# Shaping a minibinder against an actinomycete hydrolase

The starting design is a 64-residue helical minibinder that settles into no reliable position on its target, an alpha/beta hydrolase fold-3 domain-containing protein from Actinomycetes. Every structure and every effect on binding described here is a computer prediction, with nothing measured.

Target: MHDVMTIHPAADGGSGPRPAVLVLPGGAFRFHAAHEGDGYARWLSGLGLHAFVFRYPLLPGHPLPEPLLACREALDWIRSGPHGLDVDTTRLGVIGSSAGGLLAGLLSAGAVLSTDEPGAVRRRPDFTILAYAPADLRLLPDEAVSGLLDGRMDRRDEFSPVRHIDGDVGPTFLWATAEDPPGFPNALAYAAALQQAGVPVELHIYPHGGHGLGLADGVVYDGQGETRVPHTAEWADACAKWLRSEGLLPEPAAPRGEPGSTGGPPRGSSVISERPPGRAPAR

Starting design: DELVEFLKKLDKKEIKEFVKKNFGDPDAIFIFWFYFGDAFNPKDKSQVLKDFIEILKRILRRRR

Structure prediction before any mutation:
Amino acid sequence: MHDVMTIHPAADGGSGPRPAVLVLPGGAFRFHAAHEGDGYARWLSGLGLHAFVFRYPLLPGHPLPEPLLACREALDWIRSGPHGLDVDTTRLGVIGSSAGGLLAGLLSAGAVLSTDEPGAVRRRPDFTILAYAPADLRLLPDEAVSGLLDGRMDRRDEFSPVRHIDGDVGPTFLWATAEDPPGFPNALAYAAALQQAGVPVELHIYPHGGHGLGLADGVVYDGQGETRVPHTAEWADACAKWLRSEGLLPEPAAPRGEPGSTGGPPRGSSVISERPPGRAPAR
Amino acid sequence: DELVEFLKKLDKKEIKEFVKKNFGDPDAIFIFWFYFGDAFNPKDKSQVLKDFIEILKRILRRRR
């Protein structure tokens, strides 16, 4: 696991257990796009989350379900603590873009595969962030889907997140642009399925930008993410506000010296914060 | 293989125009965005291009 995981500890200088996020980059299952990996992870680390970039198995050698099964193991690995970080395992989410968004959607929807052990129970991500993610493989060309499934088109619905969504899906934030032919219809399909299931959902559709924008801020990672779309890039601020509203970030400190300000201790009294000897430094 | 080497020399805007001009197929344009949105990096991405071209060929055979 450690050779396919890049860890970005929370960078905010805080102590105690932190929410965490599994980061699943896009790349059509052929590569891992760095601006949707380390790019997201640096941003989320700056918000006070532990971020884990997972380089899931790729095509052509690893068709579905292999990358999904590997993502299940990655979540279990993060919960079990071999990484040495202090993770609040009640607030472990996932972020996925494009191909990584399909995997994030399947994890969050609690997809049960025909090849799974009968009666197996798997813990889902506690929250989900989807960026231009496939959600219904019937909205993709058959030829592209066939590549993902190693020709097993009989499994197409099984690997469509919308076919698995129920009321147990955690809070979900998703976005796409109107100029993104795969992203837009799939974002609408996923959001509609969440609404029908009574799942809390926030959806943003921005007017401009193509597929694969990441943060859309023009910051380049390994030659990727050069496109800047200023209004669309506001999605990250909206997402940070959503994370805060869901109790997934530390509250900002109250301004000092405000008349009538009454700051009490936060209501996190059930958490025993104890620093083990030799814990890895924050970075 | 000759098409892979030609497309490797193009940026993503030029590949988009190539697909639009030579295929004009909505599924081909959809697949272009799925593979080559802002995530496309033309460094050593020969396998991605080969996979894309094979998918395009299958779409064209289906249309004909």

Substitutions are always in the binder. Each design is built from and compared with the baseline, the best design so far.

## 1. F34W

Q: What happens when Phe34, in the binder's third helix, becomes Trp?

A: The modelled interface improves. The binder now takes a defined position, with Trp34 against the target's Ala28, Ala99 and Pro134. The larger indole ring probably fills the space among these small nonpolar residues better than Phe can. F34W enters the baseline.

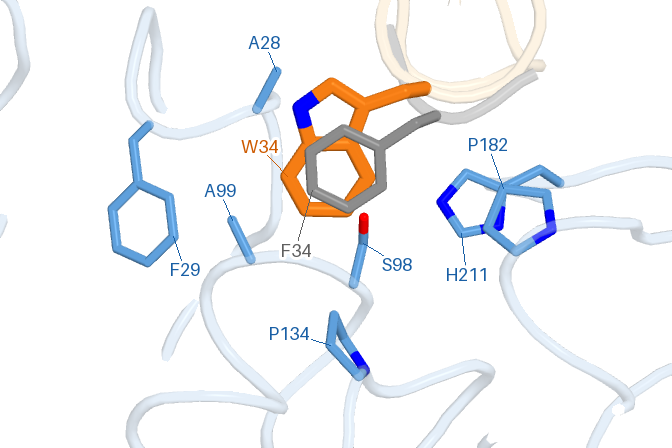
F34W near target Ala28, Ala99 and Pro134, with the old side chain gray, the new one orange and target residues blue. The close-ups each come from a single predicted structure, whose polar contacts are dashed; the text follows the consensus of the predictions, so the two can differ.

## 2. W33F and W34Y

Q: Can smaller aromatics replace both neighbouring tryptophans?

A: The modelled interface deteriorates sharply, and the binder's placement becomes uncertain. In the baseline, Trp33 lies against target Pro181, Pro182, Gly210 and His211, with Trp34 anchored alongside. Reduced ring surface is a plausible cause, though the two substitutions cannot be separated. Both tryptophans stay.

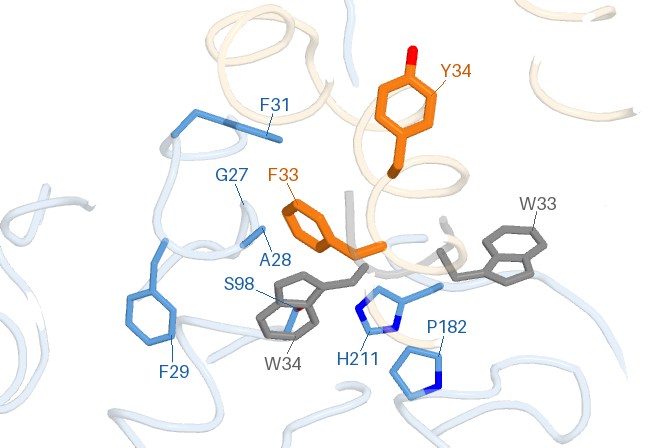
W33F and W34Y, overlaid on the earlier pose, near target Ala28, Ser98, Pro182 and His211.

## 3. I59V

Q: What does trimming Ile59 to Val do in the binder's fourth helix?

A: The modelled interface deteriorates. Ile59 rests against target Glu143, whereas the Val design has no dependable placement. Losing one methyl group hardly explains this. The baseline keeps Ile.

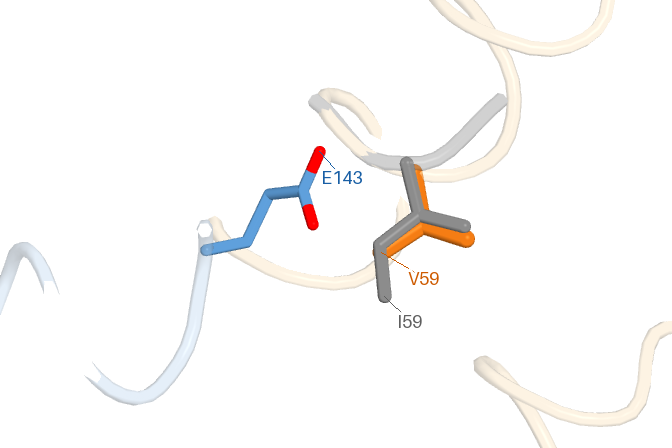
I59V beside target Glu143.

## 4. F40T

Q: How does Thr compare with Phe at binder loop position 40?

A: It improves the modelled interface. Phe40 only grazes target Phe31 and Gln224, while Thr40 sits against Phe31 and His35. Binder Trp34 also reaches target Phe29, and binder Asp38 hydrogen-bonds to the target's Gly210 backbone, although binder Ala39 loses its backbone bond to Gln224. A smaller residue may let the loop settle closer. F40T is kept.

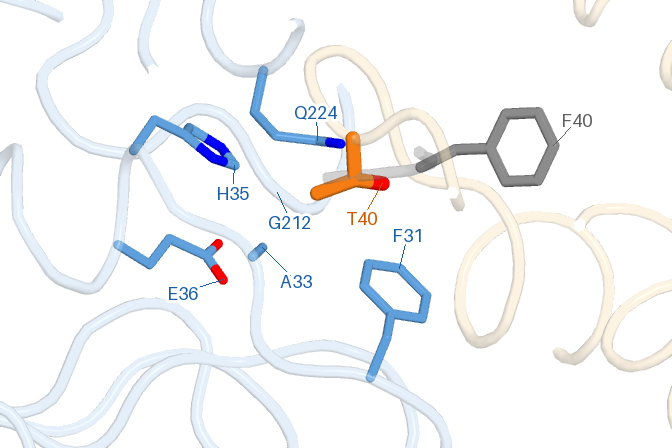
F40T near target Phe31, His35 and Gln224.

## 5. R62K

Q: Is Lys interchangeable with Arg62, near the end of the fourth helix?

A: The modelled interface deteriorates greatly. Arg62 lies against target Glu143 and forms a salt bridge with it, but Lys scarcely reaches it. Since both are positive, Arg's length and broad guanidinium group probably matter. Arg62 remains.

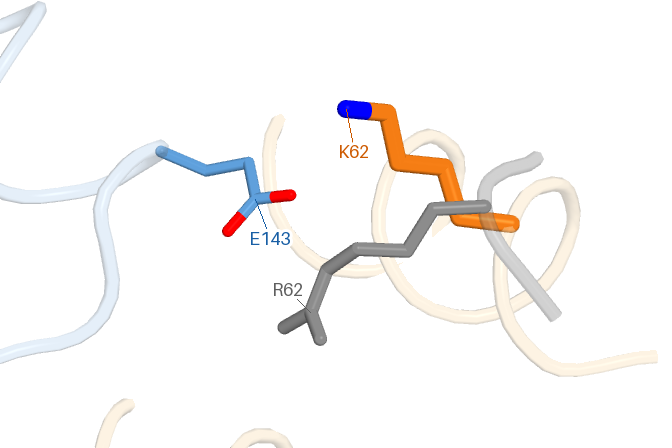
R62K beside target Glu143.

## 6. D38E

Q: What follows from lengthening the binder's loop residue Asp38 to Glu?

A: The modelled interface improves. Asp38 contacts target Gly210, His211, Leu213 and Thr227. Glu38 instead lies among target Gly26, Phe31, Ala33, His35, Glu36 and Gly212 and hydrogen-bonds to Ser98, which binder Trp34 now also touches. The extra reach seems to offset the like charge of nearby Glu36. D38E joins the baseline.

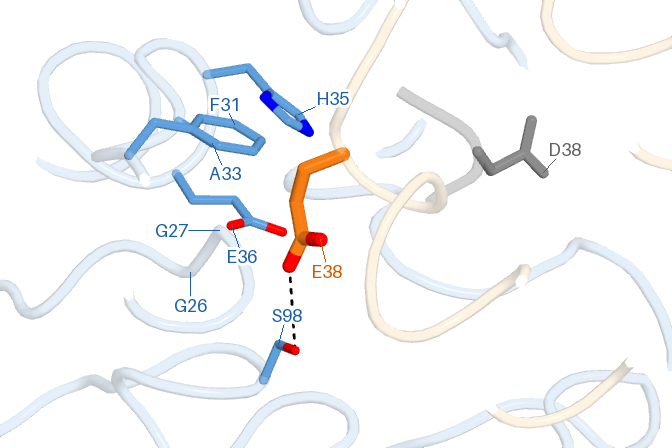
D38E, with the old binder overlaid on the new pose, near target Phe31, His35, Glu36 and Ser98.

## 7. F30Y and E38L

Q: What if binder Phe30 gains a hydroxyl and Glu38 becomes Leu?

A: The modelled interface deteriorates severely, leaving no reliable pose. Phe30, in the third helix, normally meets the target's nonpolar Leu140, Pro141, Pro181 and Pro182, where a hydroxyl might be unwelcome. Leu cannot make Glu38's hydrogen bond to target Ser98. Either could be responsible, and neither is kept.

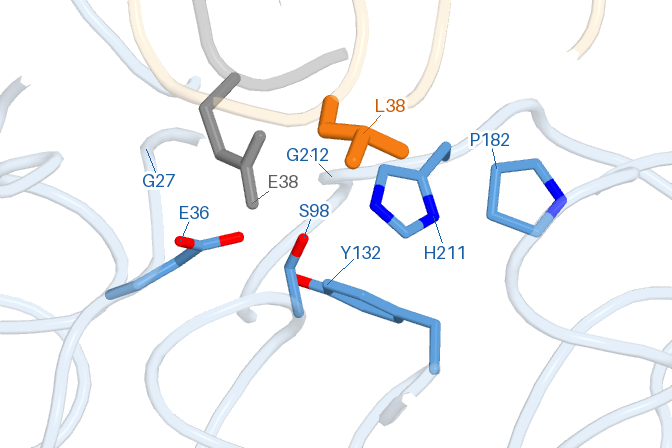
E38L, overlaid on the earlier pose, near target Glu36, Ser98 and Gly212.

## 8. D51K

Q: What does reversing the charge of Asp51, in the fourth helix, do?

A: A large deterioration of the modelled interface follows. Asp51 forms a salt bridge with target Arg30, and with Lys the binder has no settled position. Exchanging attraction for repulsion is the likely reason. Asp51 stays.

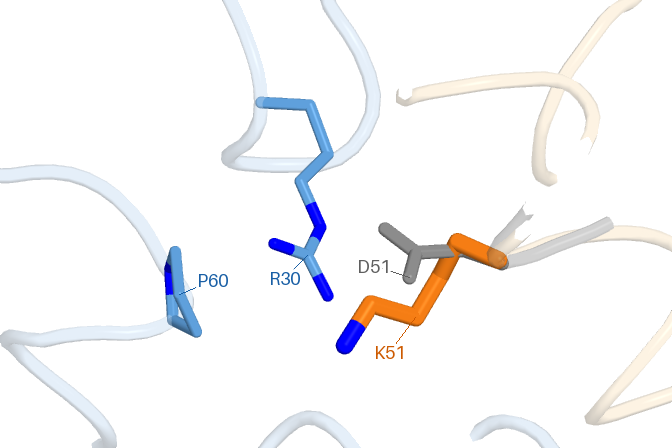
D51K, overlaid on the earlier pose, near target Arg30 and Pro60.

## 9. W33Q and E38K

Q: How does the binder fare with Gln at 33 and Lys at 38?

A: The modelled interface deteriorates drastically, and the pose becomes uncertain. Gln lacks the ring that covers target Pro181 and Pro182, while Lys reverses the charge of the side chain bonded to target Ser98. Their separate effects are unknown, and both are discarded.

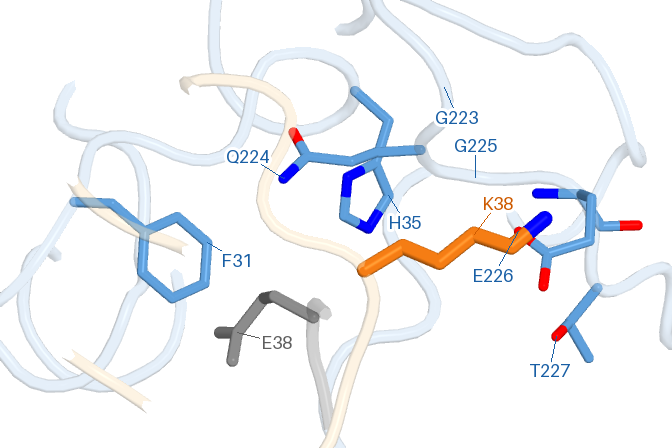
E38K, overlaid on the earlier pose, near target Phe31, His35 and Glu226.

## 10. E38L

Q: What does Leu at position 38 do by itself?

A: The modelled interface deteriorates sharply. The binder shifts, and Leu still touches target Gly26, Phe31 and Gly212 but loses Ala33, His35, Glu36 and the hydrogen bond to Ser98. This site appears to need polar bonding as well as bulk. E38L could thus account for design 7 without F30Y. Glu38 remains.

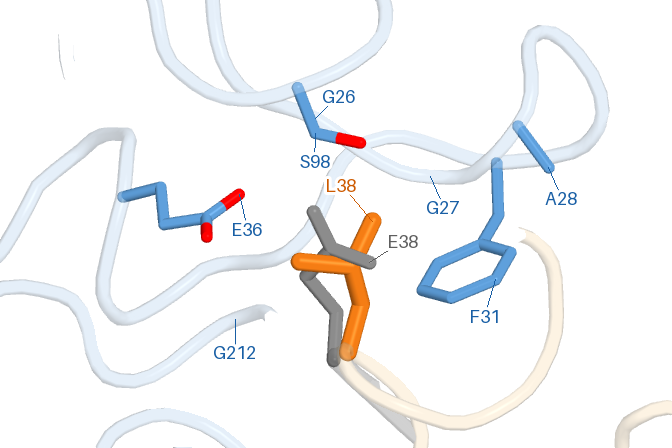
E38L near target Gly26, Phe31, Ser98 and Gly212.

## 11. E38D and R58Q

Q: What if Asp returns at 38 while Arg58, in the fourth helix, becomes Gln?

A: The modelled interface is essentially unchanged. Asp38 resumes its hydrogen bonds with target Gly210, His211 and Thr227, and binder Trp34 loses contact with target Ser98. Gln58 touches target Glu143, as Arg did. Either acid seems workable at 38, although the two substitutions may offset each other. The baseline stands.

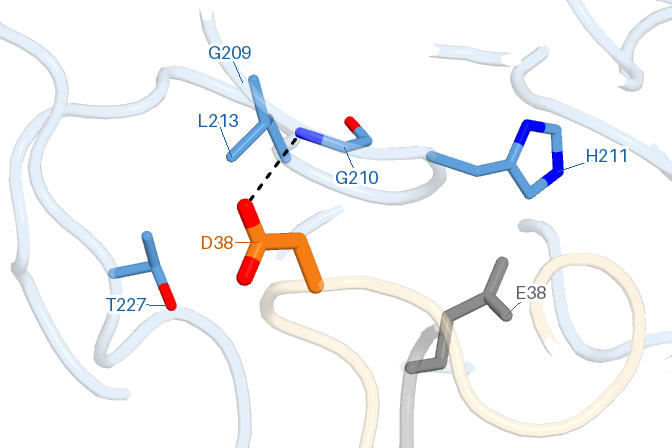
E38D, with the old binder overlaid on the new pose, near target Gly210, His211, Leu213 and Thr227.

## 12. D51G

Q: What happens when binder Asp51 loses its side chain altogether?

A: The modelled interface deteriorates, though less than with Lys. Gly only brushes target Arg30, and the salt bridge is gone. New contacts, from binder Glu38, Lys43 and Ile55 to target Gly210, Asp222 and Ala144 respectively, do not compensate. Gly may also loosen the helix. Asp51 is retained.

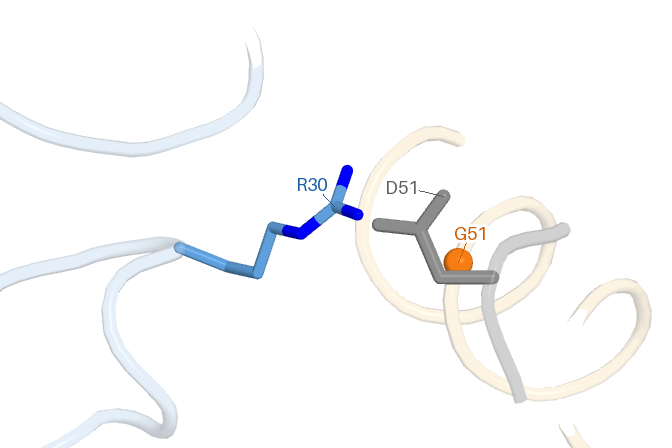
D51G beside target Arg30.

## 13. E38T

Q: Can a small polar residue, Thr, stand in for binder Glu38?

A: The modelled interface deteriorates heavily, with no trustworthy placement left. Thr can form hydrogen bonds, but it is short, branched and uncharged. It presumably reproduces neither Glu's reach to target Ser98 nor Asp's alternative bonding. Glu38 stays.

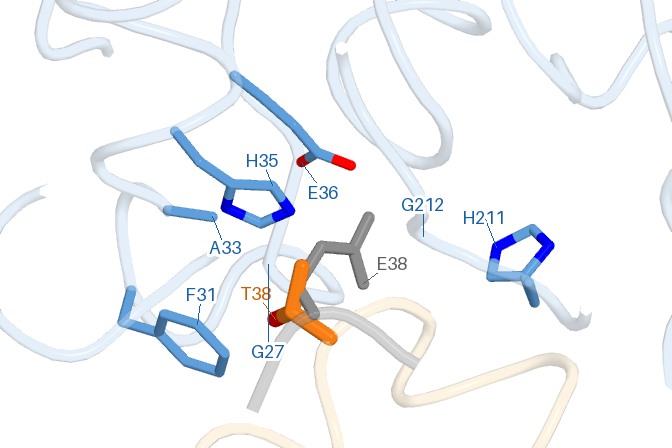
E38T near target Phe31, His35, Glu36 and Gly212.

## 14. N22H and I59V

Q: What comes of pairing His at 22, in the binder's second helix, with Val at 59?

A: The modelled interface improves. Neither Asn22 nor His22 makes a lasting target contact, and Val59 touches target Glu143 as Ile did. Binder Asp44 gains contact with target Phe31, but the contacts offer no clear explanation. I59V alone hurt an earlier baseline, so its effect appears to depend on context, and neither substitution can take sole credit. Both are carried forward.

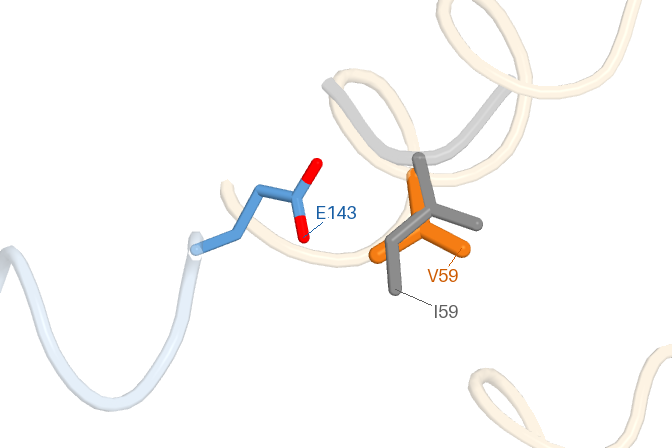
I59V beside target Glu143.

## 15. W33H

Q: How does His compare with Trp at binder position 33?

A: The modelled interface deteriorates. His33 keeps contact with target Pro181, Pro182 and His211 and adds a hydrogen bond to the His211 backbone, but loses Gly210. Broad ring surface seems worth more here than the added bond. Trp33 remains.

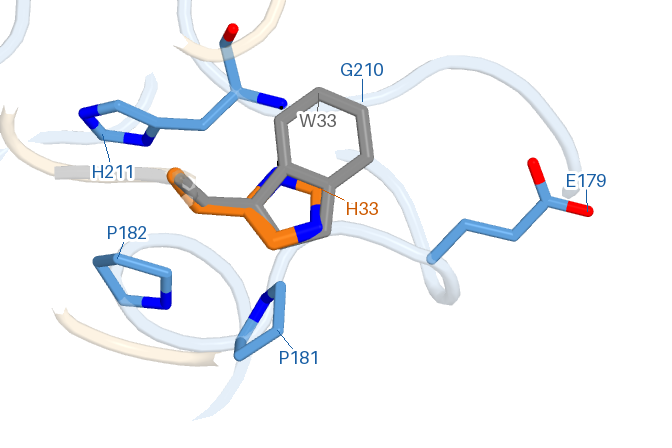
W33H near target Pro181, Pro182, Gly210 and His211.

## 16. I55D

Q: What does Asp do in place of Ile55, in the fourth helix?

A: It makes the modelled interface deteriorate steeply. Both residues touch target Glu143, but Asp brings a like charge and probably repels it. Binder Glu38 also moves from target Gly26, Phe31 and Ala33 toward Gly210 and His211. A new hydrogen bond from binder Tyr35 to target Arg30 does not make up the loss. Ile55 stays.

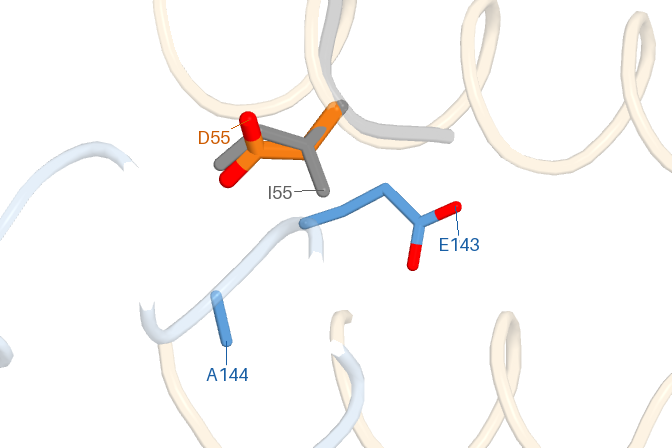
I55D near target Glu143 and Ala144.

## 17. T40Q and R58K

Q: What if binder Thr40 becomes Gln and Arg58 becomes Lys?

A: The modelled interface deteriorates greatly. In this baseline, Thr40 hydrogen-bonds to target Glu226 and the Gly223 backbone. Gln40 loses these bonds and rests on target Phe31, while binder Glu38 loses target Phe31, Ala33 and His35. Arg58 and Lys58 alike only skim target Glu143. The loop change looks the likelier cause, but it is not tested alone. Neither is kept.

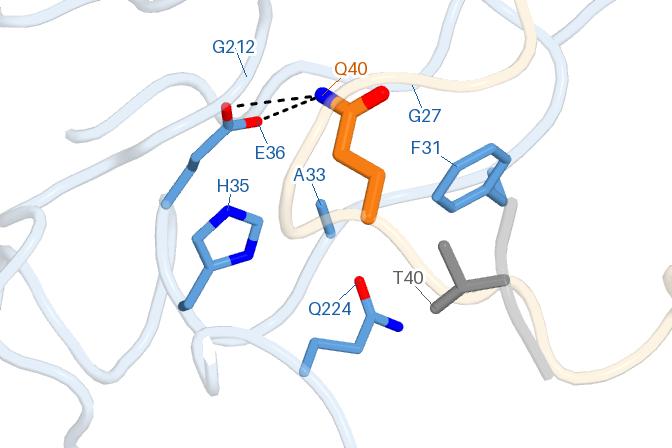
T40Q, with the old binder overlaid on the new pose, near target Phe31, His35 and Gln224.

## The best design and what the predictions favor

Design 14 is the best overall, carrying N22H, F34W, D38E, F40T and I59V. Its modelled interface is confidently placed and improves greatly on the start.

Final design: DELVEFLKKLDKKEIKEFVKKHFGDPDAIFIFWWYFGEATNPKDKSQVLKDFIEILKRVLRRRR

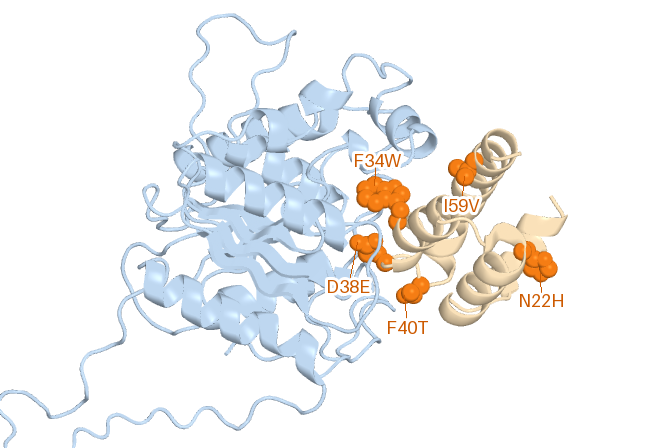
The final complex, with the target pale blue, the binder pale orange and side chains that differ from the start as orange spheres.

The predictions favor large aromatics on the binder's third helix. Trp33 covers target Pro181, Pro182 and His211, and Trp34 fits among target Ala28, Phe29, Ala99 and Pro134. Binder Phe30 adds contact with target Leu140 and Pro141, though it is never varied alone.

In the binder's loop, they favor an acid at 38, with Glu reaching target Ser98, and a compact hydrogen-bonding Thr at 40. Along the fourth helix, they favor complementary charges: Asp51 for target Arg30, and Arg62 for target Glu143, with nonpolar residues at 55 and 59.

The changes to avoid, according to the predictions, are smaller rings at 33 or 34, Leu or Thr at 38, Phe at 40, loss or reversal of the charge at 51, Asp at 55 and Lys at 62.